A tryptophan, the only one in the target sequence, sits among the largely hydrophobic β-strands that form this site. The target is KhtT, a K⁺/H⁺ antiporter subunit from Sphingobacteriaceae (possibly just one domain of it), and the binder was a 63-residue helical miniprotein. The structures and every shift in binding described here came from computation, not experiment.

Target sequence: MSIVRESDLIGIGKKYQIETDAGDSMVVVIHDDGRRELYRYDVEENESRCVMTLTDEESRQVAGIIGGLSYKPKALETIEVALDDLIIEWYKVVGTDVSCNKTIGELAVRKNTGASIIAGIRDTDTVINPGPDYEISPGTTLVIAGKRSNIKALKEILH

Starting binder: NDIEEEIKILEQIVERLEKRVEENSPLIERALEILIKFALDTGHKEFLEKSIKVYSKFKKANQ

Folding the sequences together gives this model.
Amino acid sequence: MSIVRESDLIGIGKKYQIETDAGDSMVVVIHDDGRRELYRYDVEENESRCVMTLTDEESRQVAGIIGGLSYKPKALETIEVALDDLIIEWYKVVGTDVSCNKTIGELAVRKNTGASIIAGIRDTDTVINPGPDYEISPGTTLVIAGKRSNIKALKEILH
Amino acid sequence: NDIEEEIKILEQIVERLEKRVEENSPLIERALEILIKFALDTGHKEFLEKSIKVYSKFKKANQ
Repeated sequence: MSIVRESDLIGIGKKYQIETDAGDSMVVVIHDDGRRELYRYDVEENESRCVMTLTDEESRQVAGIIGGLSYKPKALETIEVALDDLIIEWYKVVGTDVSCNKTIGELAVRKNTGASIIAGIRDTDTVINPGPDYEISPGTTLVIAGKRSNIKALKEILH
Repeated sequence: NDIEEEIKILEQIVERLEKRVEENSPLIERALEILIKFALDTGHKEFLEKSIKVYSKFKKANQ
């Protein structure tokens, strides 16, 4: 849980101190002339060190990039959307999974679990509604959907 | 079990996603996009129309 403290720097601007969940401490000084100075707090030296200075325009660009206006991290695509008793989830196949190098047909997914595999996503392509000959490989993300019990059963045969 | 049973479950998923369109969730957007593509592939017109309608609501709510 992050903590943000704001204070006025009379004659200069405003100071924000931000403590992140990772335990980092950052200080941002927004000057009255529009400059932003970013500092990282050094716990061992008990002082802040200026990391960079940004113009007003540069700070708006950085805020957009950090805030995900241009790119959202790929890891956000690997979590579930839980809808009460129904789930749609992005399941990433890893090399240790027993499903590696098997086909959807060999696993008999629908018959054994009642769940659906609605897409297979790889770096090079996306296959919608993959058929029984679709081979599951390490690095494949399977988009799976169904009731919670069906998804649990599917994950058990995939892993 | 057949494609019609699968589509019934997916339609329920779309209906529940509709209740959450105002969250502006990138996961909900991606789910709707994939469900639309799935509906196109299967040729199920009613599922496709429902999925597109909910996707449109998502876009309007988060313009």

Each round mutated the incumbent, the best design up to that point, and was compared with it.

Round 1 was D2→E/R30→E. Binder D2, in helix 1, had no stable contact, while R30 in helix 2 only grazed the target's W90. The model rated the pair more likely to bind, and it became the incumbent. E2 still made no lasting contact, but E30 lay against W90 and hydrogen-bonded to it. A carboxylate suits the indole NH, so E30 was the plausible source of the gain, though it was not tested alone.

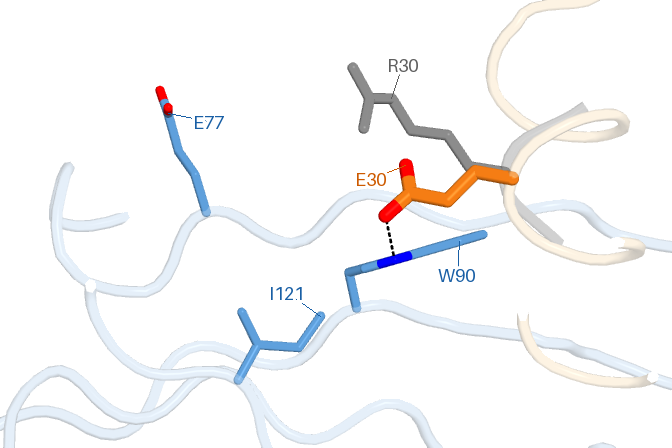
R30→E near target E77, W90 and I121, with the old side chain gray, the new one orange and target residues blue. Only one of the repeated predictions is pictured each time, with dashes for its possible hydrogen bonds; the text follows the consensus of the predictions, so the two can differ.

Round 2 tried R20→M, at a helix 1 arginine that hydrogen-bonded to the backbone of target A82. Binding became far less likely, by the model, and no reliable pose emerged. Methionine keeps much of the length but cannot donate that bond, which may explain the loss.

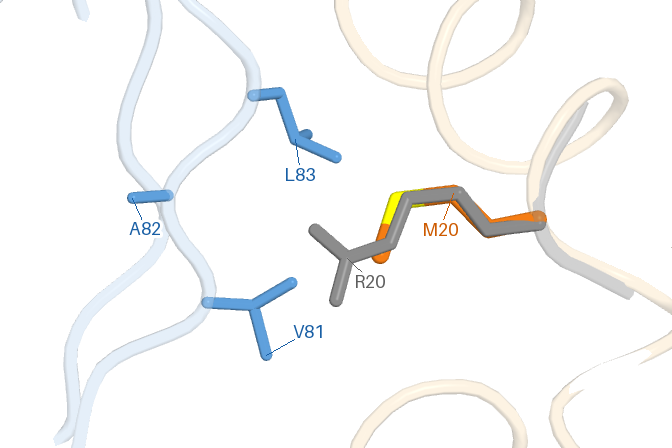
R20→M laid onto the earlier pose, beside target V81, A82 and L83.

In round 3, L10→M changed the helix 1 leucine resting on target I118. The variant was predicted to be much less likely to bind and could not be placed with confidence. Both residues are hydrophobic, so the fit probably depended on leucine's branched shape.

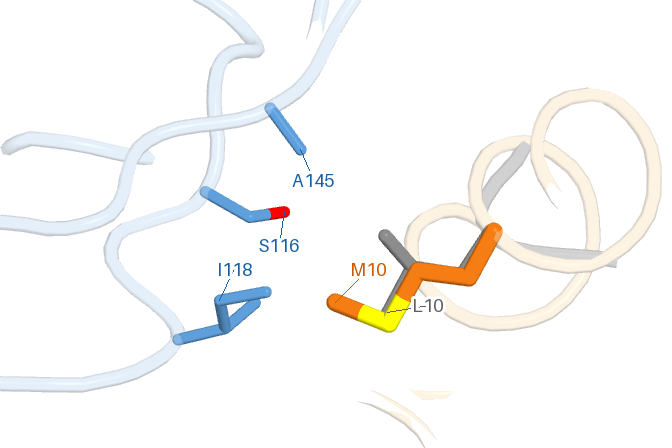
L10→M overlaid on the earlier pose, with target S116, I118 and A145.

Round 4 combined L10→I/L35→F. L10 leaned on target I118, which L35 in helix 2 only brushed in the incumbent. The modelled chance of binding fell steeply, leaving no trustworthy pose. Isoleucine branches closer to the backbone and phenylalanine adds bulk, and either could have upset the packing.

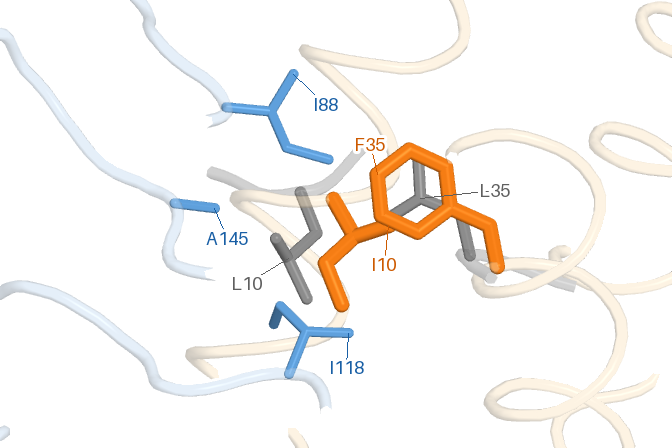
L10→I/L35→F with target I88, I118 and A145.

E6→Q followed in round 5. In helix 1, E6 formed a salt bridge with target R110 and both touched and hydrogen-bonded to S116. The model found the mutant less likely to bind and gave no dependable pose. Glutamine has nearly the same shape and can still hydrogen-bond, which points to the negative charge as what mattered.

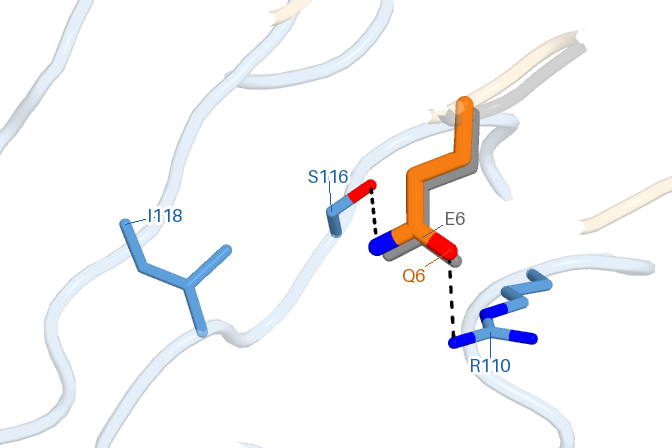
E6→Q near target R110, S116 and I118.

Round 6, I34→E, replaced a helix 2 residue nestled against target I118 and V143. This design was far less likely to bind, according to the model, and its placement was uncertain. Burying a carboxylate against aliphatic side chains presumably cost hydration with nothing offered in return.

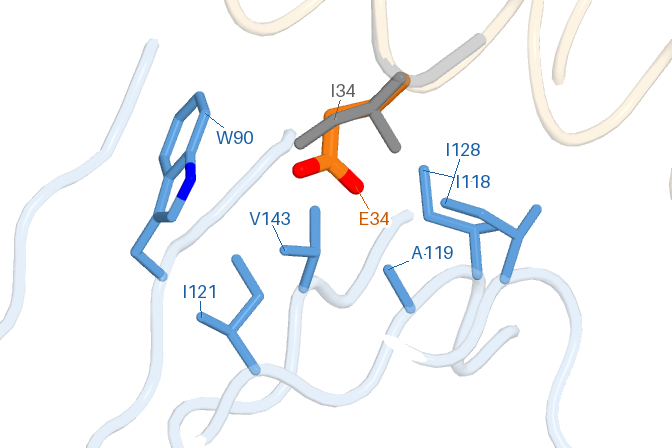
I34→E set on the earlier pose, among target W90, I118, A119, I121, I128 and V143.

Round 7 paired R16→N/T42→S. R16 in helix 1 lay along target L83 and L86, hydrogen-bonded to the L83 backbone and formed a salt bridge with D85, whereas T42 in helix 2 hardly reached N129. Predicted binding became much less likely, with no convincing pose. R16 had more to lose, but this round could not separate the mutations.

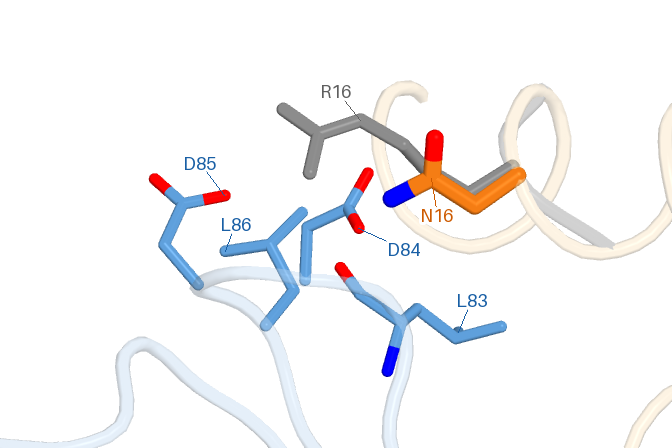
R16→N from round 7 laid onto the earlier pose, with target L83, D84, D85 and L86.

Round 8 made R16→N alone, at the same arginine spanning target L83, D85 and L86. Again the model judged binding far less likely and settled on no pose, so T42→S was not needed for the drop. Short, neutral asparagine probably could replace neither the charge facing D85 nor the long stem covering the leucines.

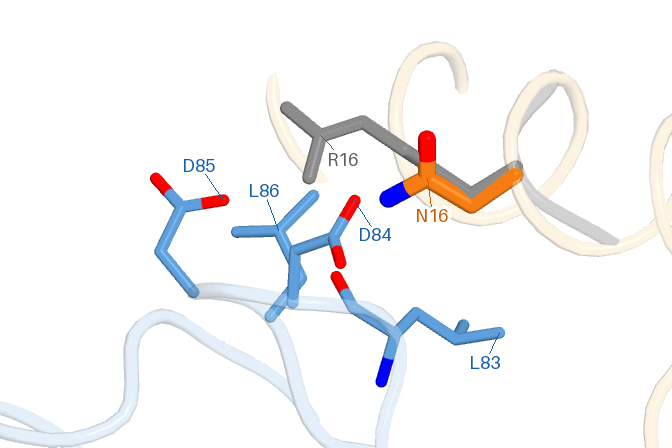
R16→N from round 8 overlaid on the earlier pose, beside target L83, D84, D85 and L86.

Round 9 was L17→H, in helix 1, where leucine sat against target L83. The computed likelihood of binding dropped sharply, and no pose was credible. A flat, polar imidazole was likely a poor partner for this greasy patch.

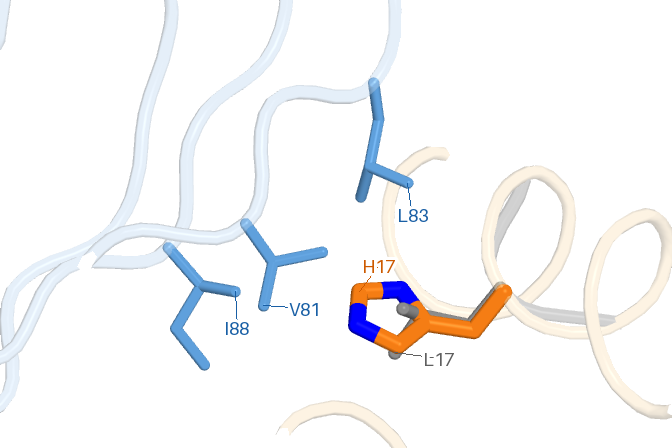
L17→H set on the earlier pose, near target V81, L83 and I88.

In round 10, R20→F swapped the arginine bonded to the target's A82 backbone for an aromatic. It was less likely to bind, by the model, though the setback was smaller than with methionine. The pose was again unreliable. Neither substitute offers a side-chain hydrogen bond donor, suggesting that hydrophobic bulk could not stand in for one.

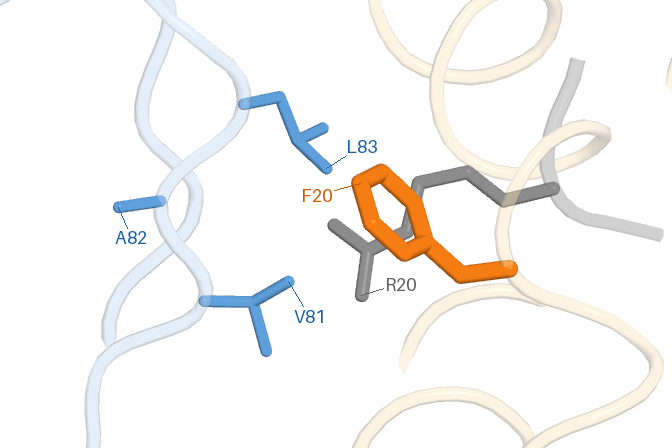
R20→F with target V81, A82 and L83.

Round 11 introduced I13→M at a helix 1 position touching target L83 and L86. The model made this one more likely to bind, and it took over as incumbent. M13 kept both leucines and also reached target I88, A145 and G146, while binder A31 lost its contact with I88. The longer, flexible chain seems to have filled space that isoleucine could not reach.

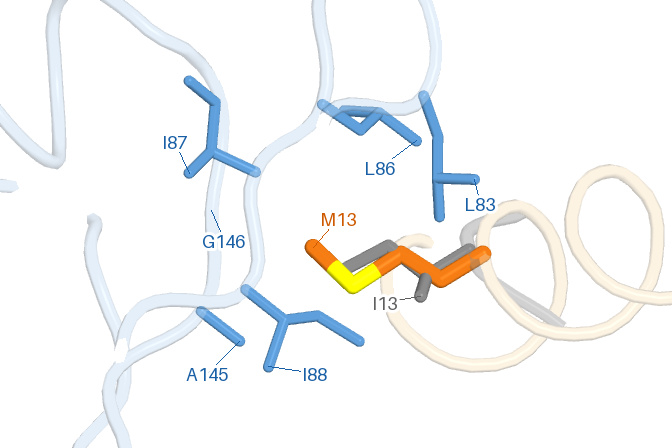
I13→M among target L83, L86, I87, I88, A145 and G146.

Round 12 tested L10→A, at the leucine on target I118. The prediction was that binding was much less likely, and no firm pose was found. Alanine probably left a gap. Taken with the methionine result, this suggested that both size and shape mattered here.

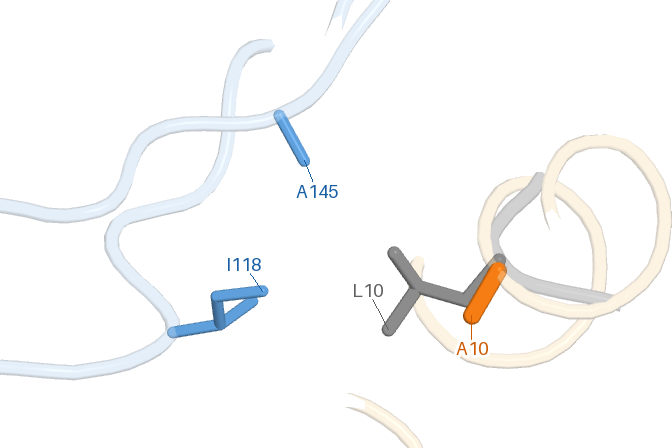
L10→A laid onto the earlier pose, with target I118 and A145.

Round 13 brought I3→R, near the start of helix 1, where isoleucine had no consistent contact with the target. By the model, the result was far more likely to bind, making it the new incumbent. R3 hydrogen-bonded to target N129, a loop residue already engaged by binder D41. Arginine's reach apparently turned an idle position into a polar anchor, although that bond may not explain the whole gain.

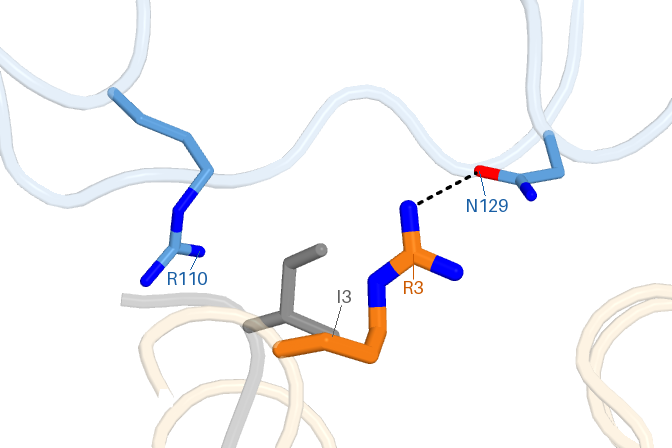
I3→R near target R110 and N129.

Round 14, L17→K, changed the leucine next to target L83. The model considered it far less likely to bind and could not position it reliably. As with histidine, the likely problem was a polar group on a nonpolar surface.

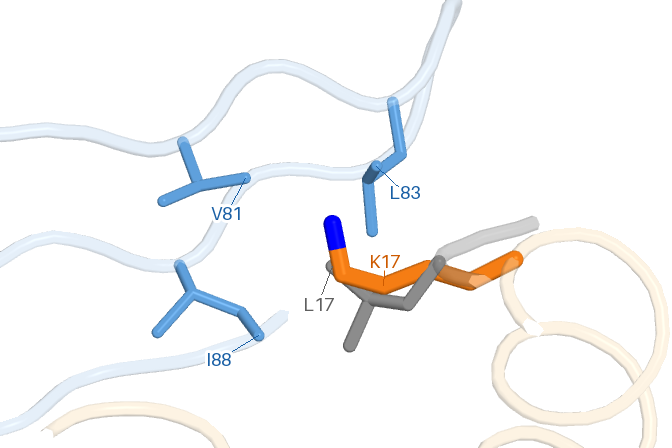
L17→K overlaid on the earlier pose, with target V81, L83 and I88.

Round 15 was D41→K/L48→F. D41 in helix 2 touched and hydrogen-bonded to target N129, and L48 in helix 3 had no regular target contact. Together they made binding much less likely in the model, with no secure pose. Lysine may have broken the N129 bond, or phenylalanine may have strained the binder's fold. Neither was tried separately.

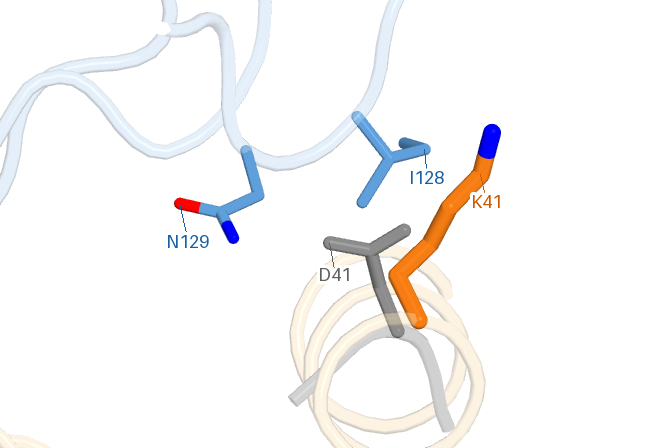
D41→K set on the earlier pose, beside target I128 and N129.

In round 16, K37→L altered a helix 2 lysine lying against target I128. The variant came out less likely to bind, by the model. L37 still touched I128, and binder L27 picked up target V81, so the contacts did not explain the decline.

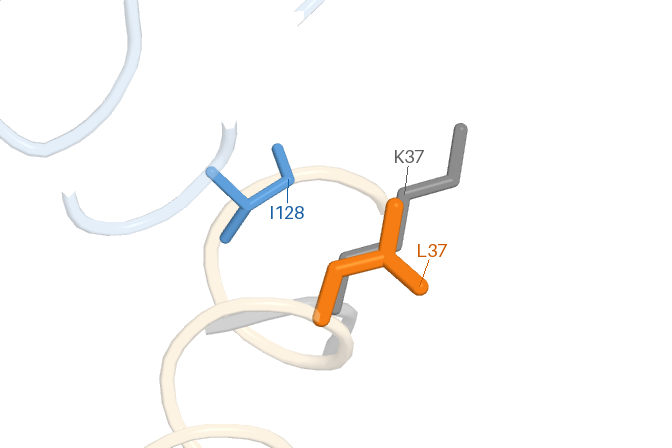
K37→L from round 16, next to target I128.

Round 17 tried K37→L/F47→L, combining that mutation beside target I128 with one at a helix 3 residue that had no persistent target contact. The model put this pair far below the incumbent in likelihood of binding. The contact changes matched round 16, and L47 stayed off the target. The deeper drop therefore pointed to F47→L, perhaps through looser packing within the binder.

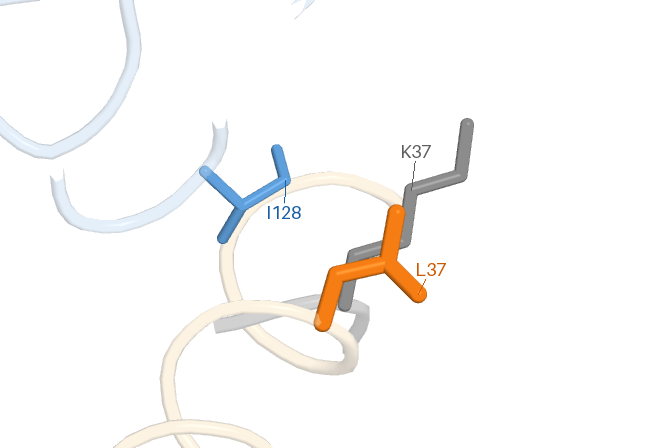
K37→L from round 17, with target I128.

Round 18 was M13→I/E30→Q. M13 contacted target L83, L86, I88, A145 and G146, and E30 hydrogen-bonded to W90 while resting on it. Binding was less likely, the model indicated. I13 touched only the leucines, whereas Q30 kept both interactions with W90 and binder A31 gained a contact there. Losing methionine's reach fitted round 11, but a cost from neutralizing E30 could not be excluded.

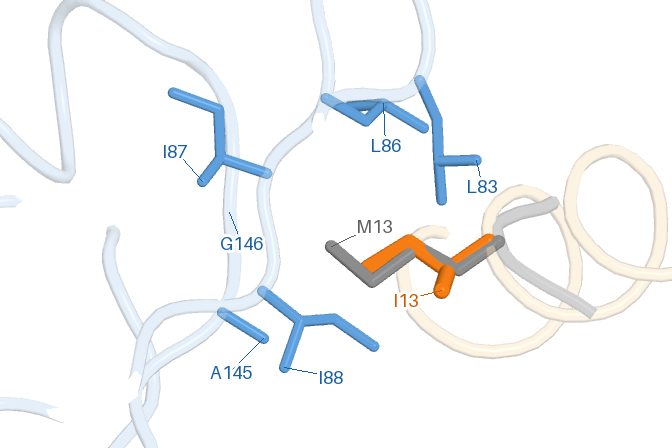
M13→I among target L83, L86, I87, I88, A145 and G146.

The best design overall was the one from round 13, carrying D2→E/I3→R/I13→M/R30→E. It had a confidently modelled interface and was predicted to be far more likely to bind than the starting binder.

Final binder: NEREEEIKILEQMVERLEKRVEENSPLIEEALEILIKFALDTGHKEFLEKSIKVYSKFKKANQ

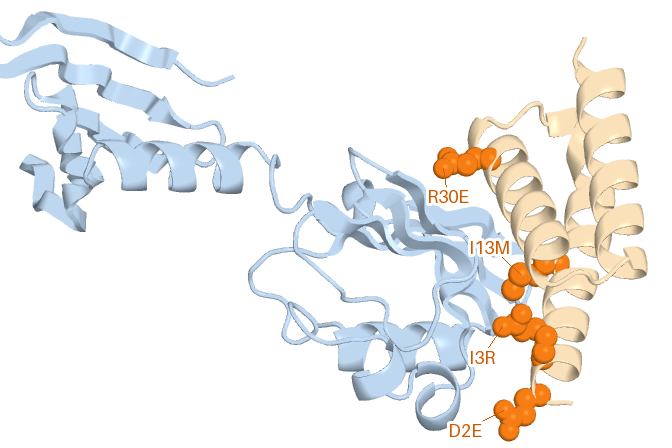
The whole final complex, with the target pale blue, the binder pale orange and side chains that differ from the start as orange spheres.

For this target, the predictions favored a closely fitted hydrophobic center. On the binder, that meant leucine at 10 against target I118, methionine at 13 reaching toward I88 and A145, leucine at 17 on L83, and isoleucine at 34 on I118 and V143. Binder L27, I28 and F38 added packing but were never varied.

Around that center, the model preferred polar side chains matched to specific target partners: an acid at 6 for R110, and arginines at 3 for N129, at 16 for D85 and the L83 backbone, and at 20 for the A82 backbone. Lysine did better than leucine at 37. A hydrogen bond acceptor at 30 for W90 and aspartate at 41 for N129 also looked useful, though that evidence came from paired mutations.

The predictions argued against polar or charged residues at 17 and 34, reshaping L10, neutralizing E6, shortening R16 and putting hydrophobes in place of R20. They also advised caution with F47, which seemed to matter without touching the target.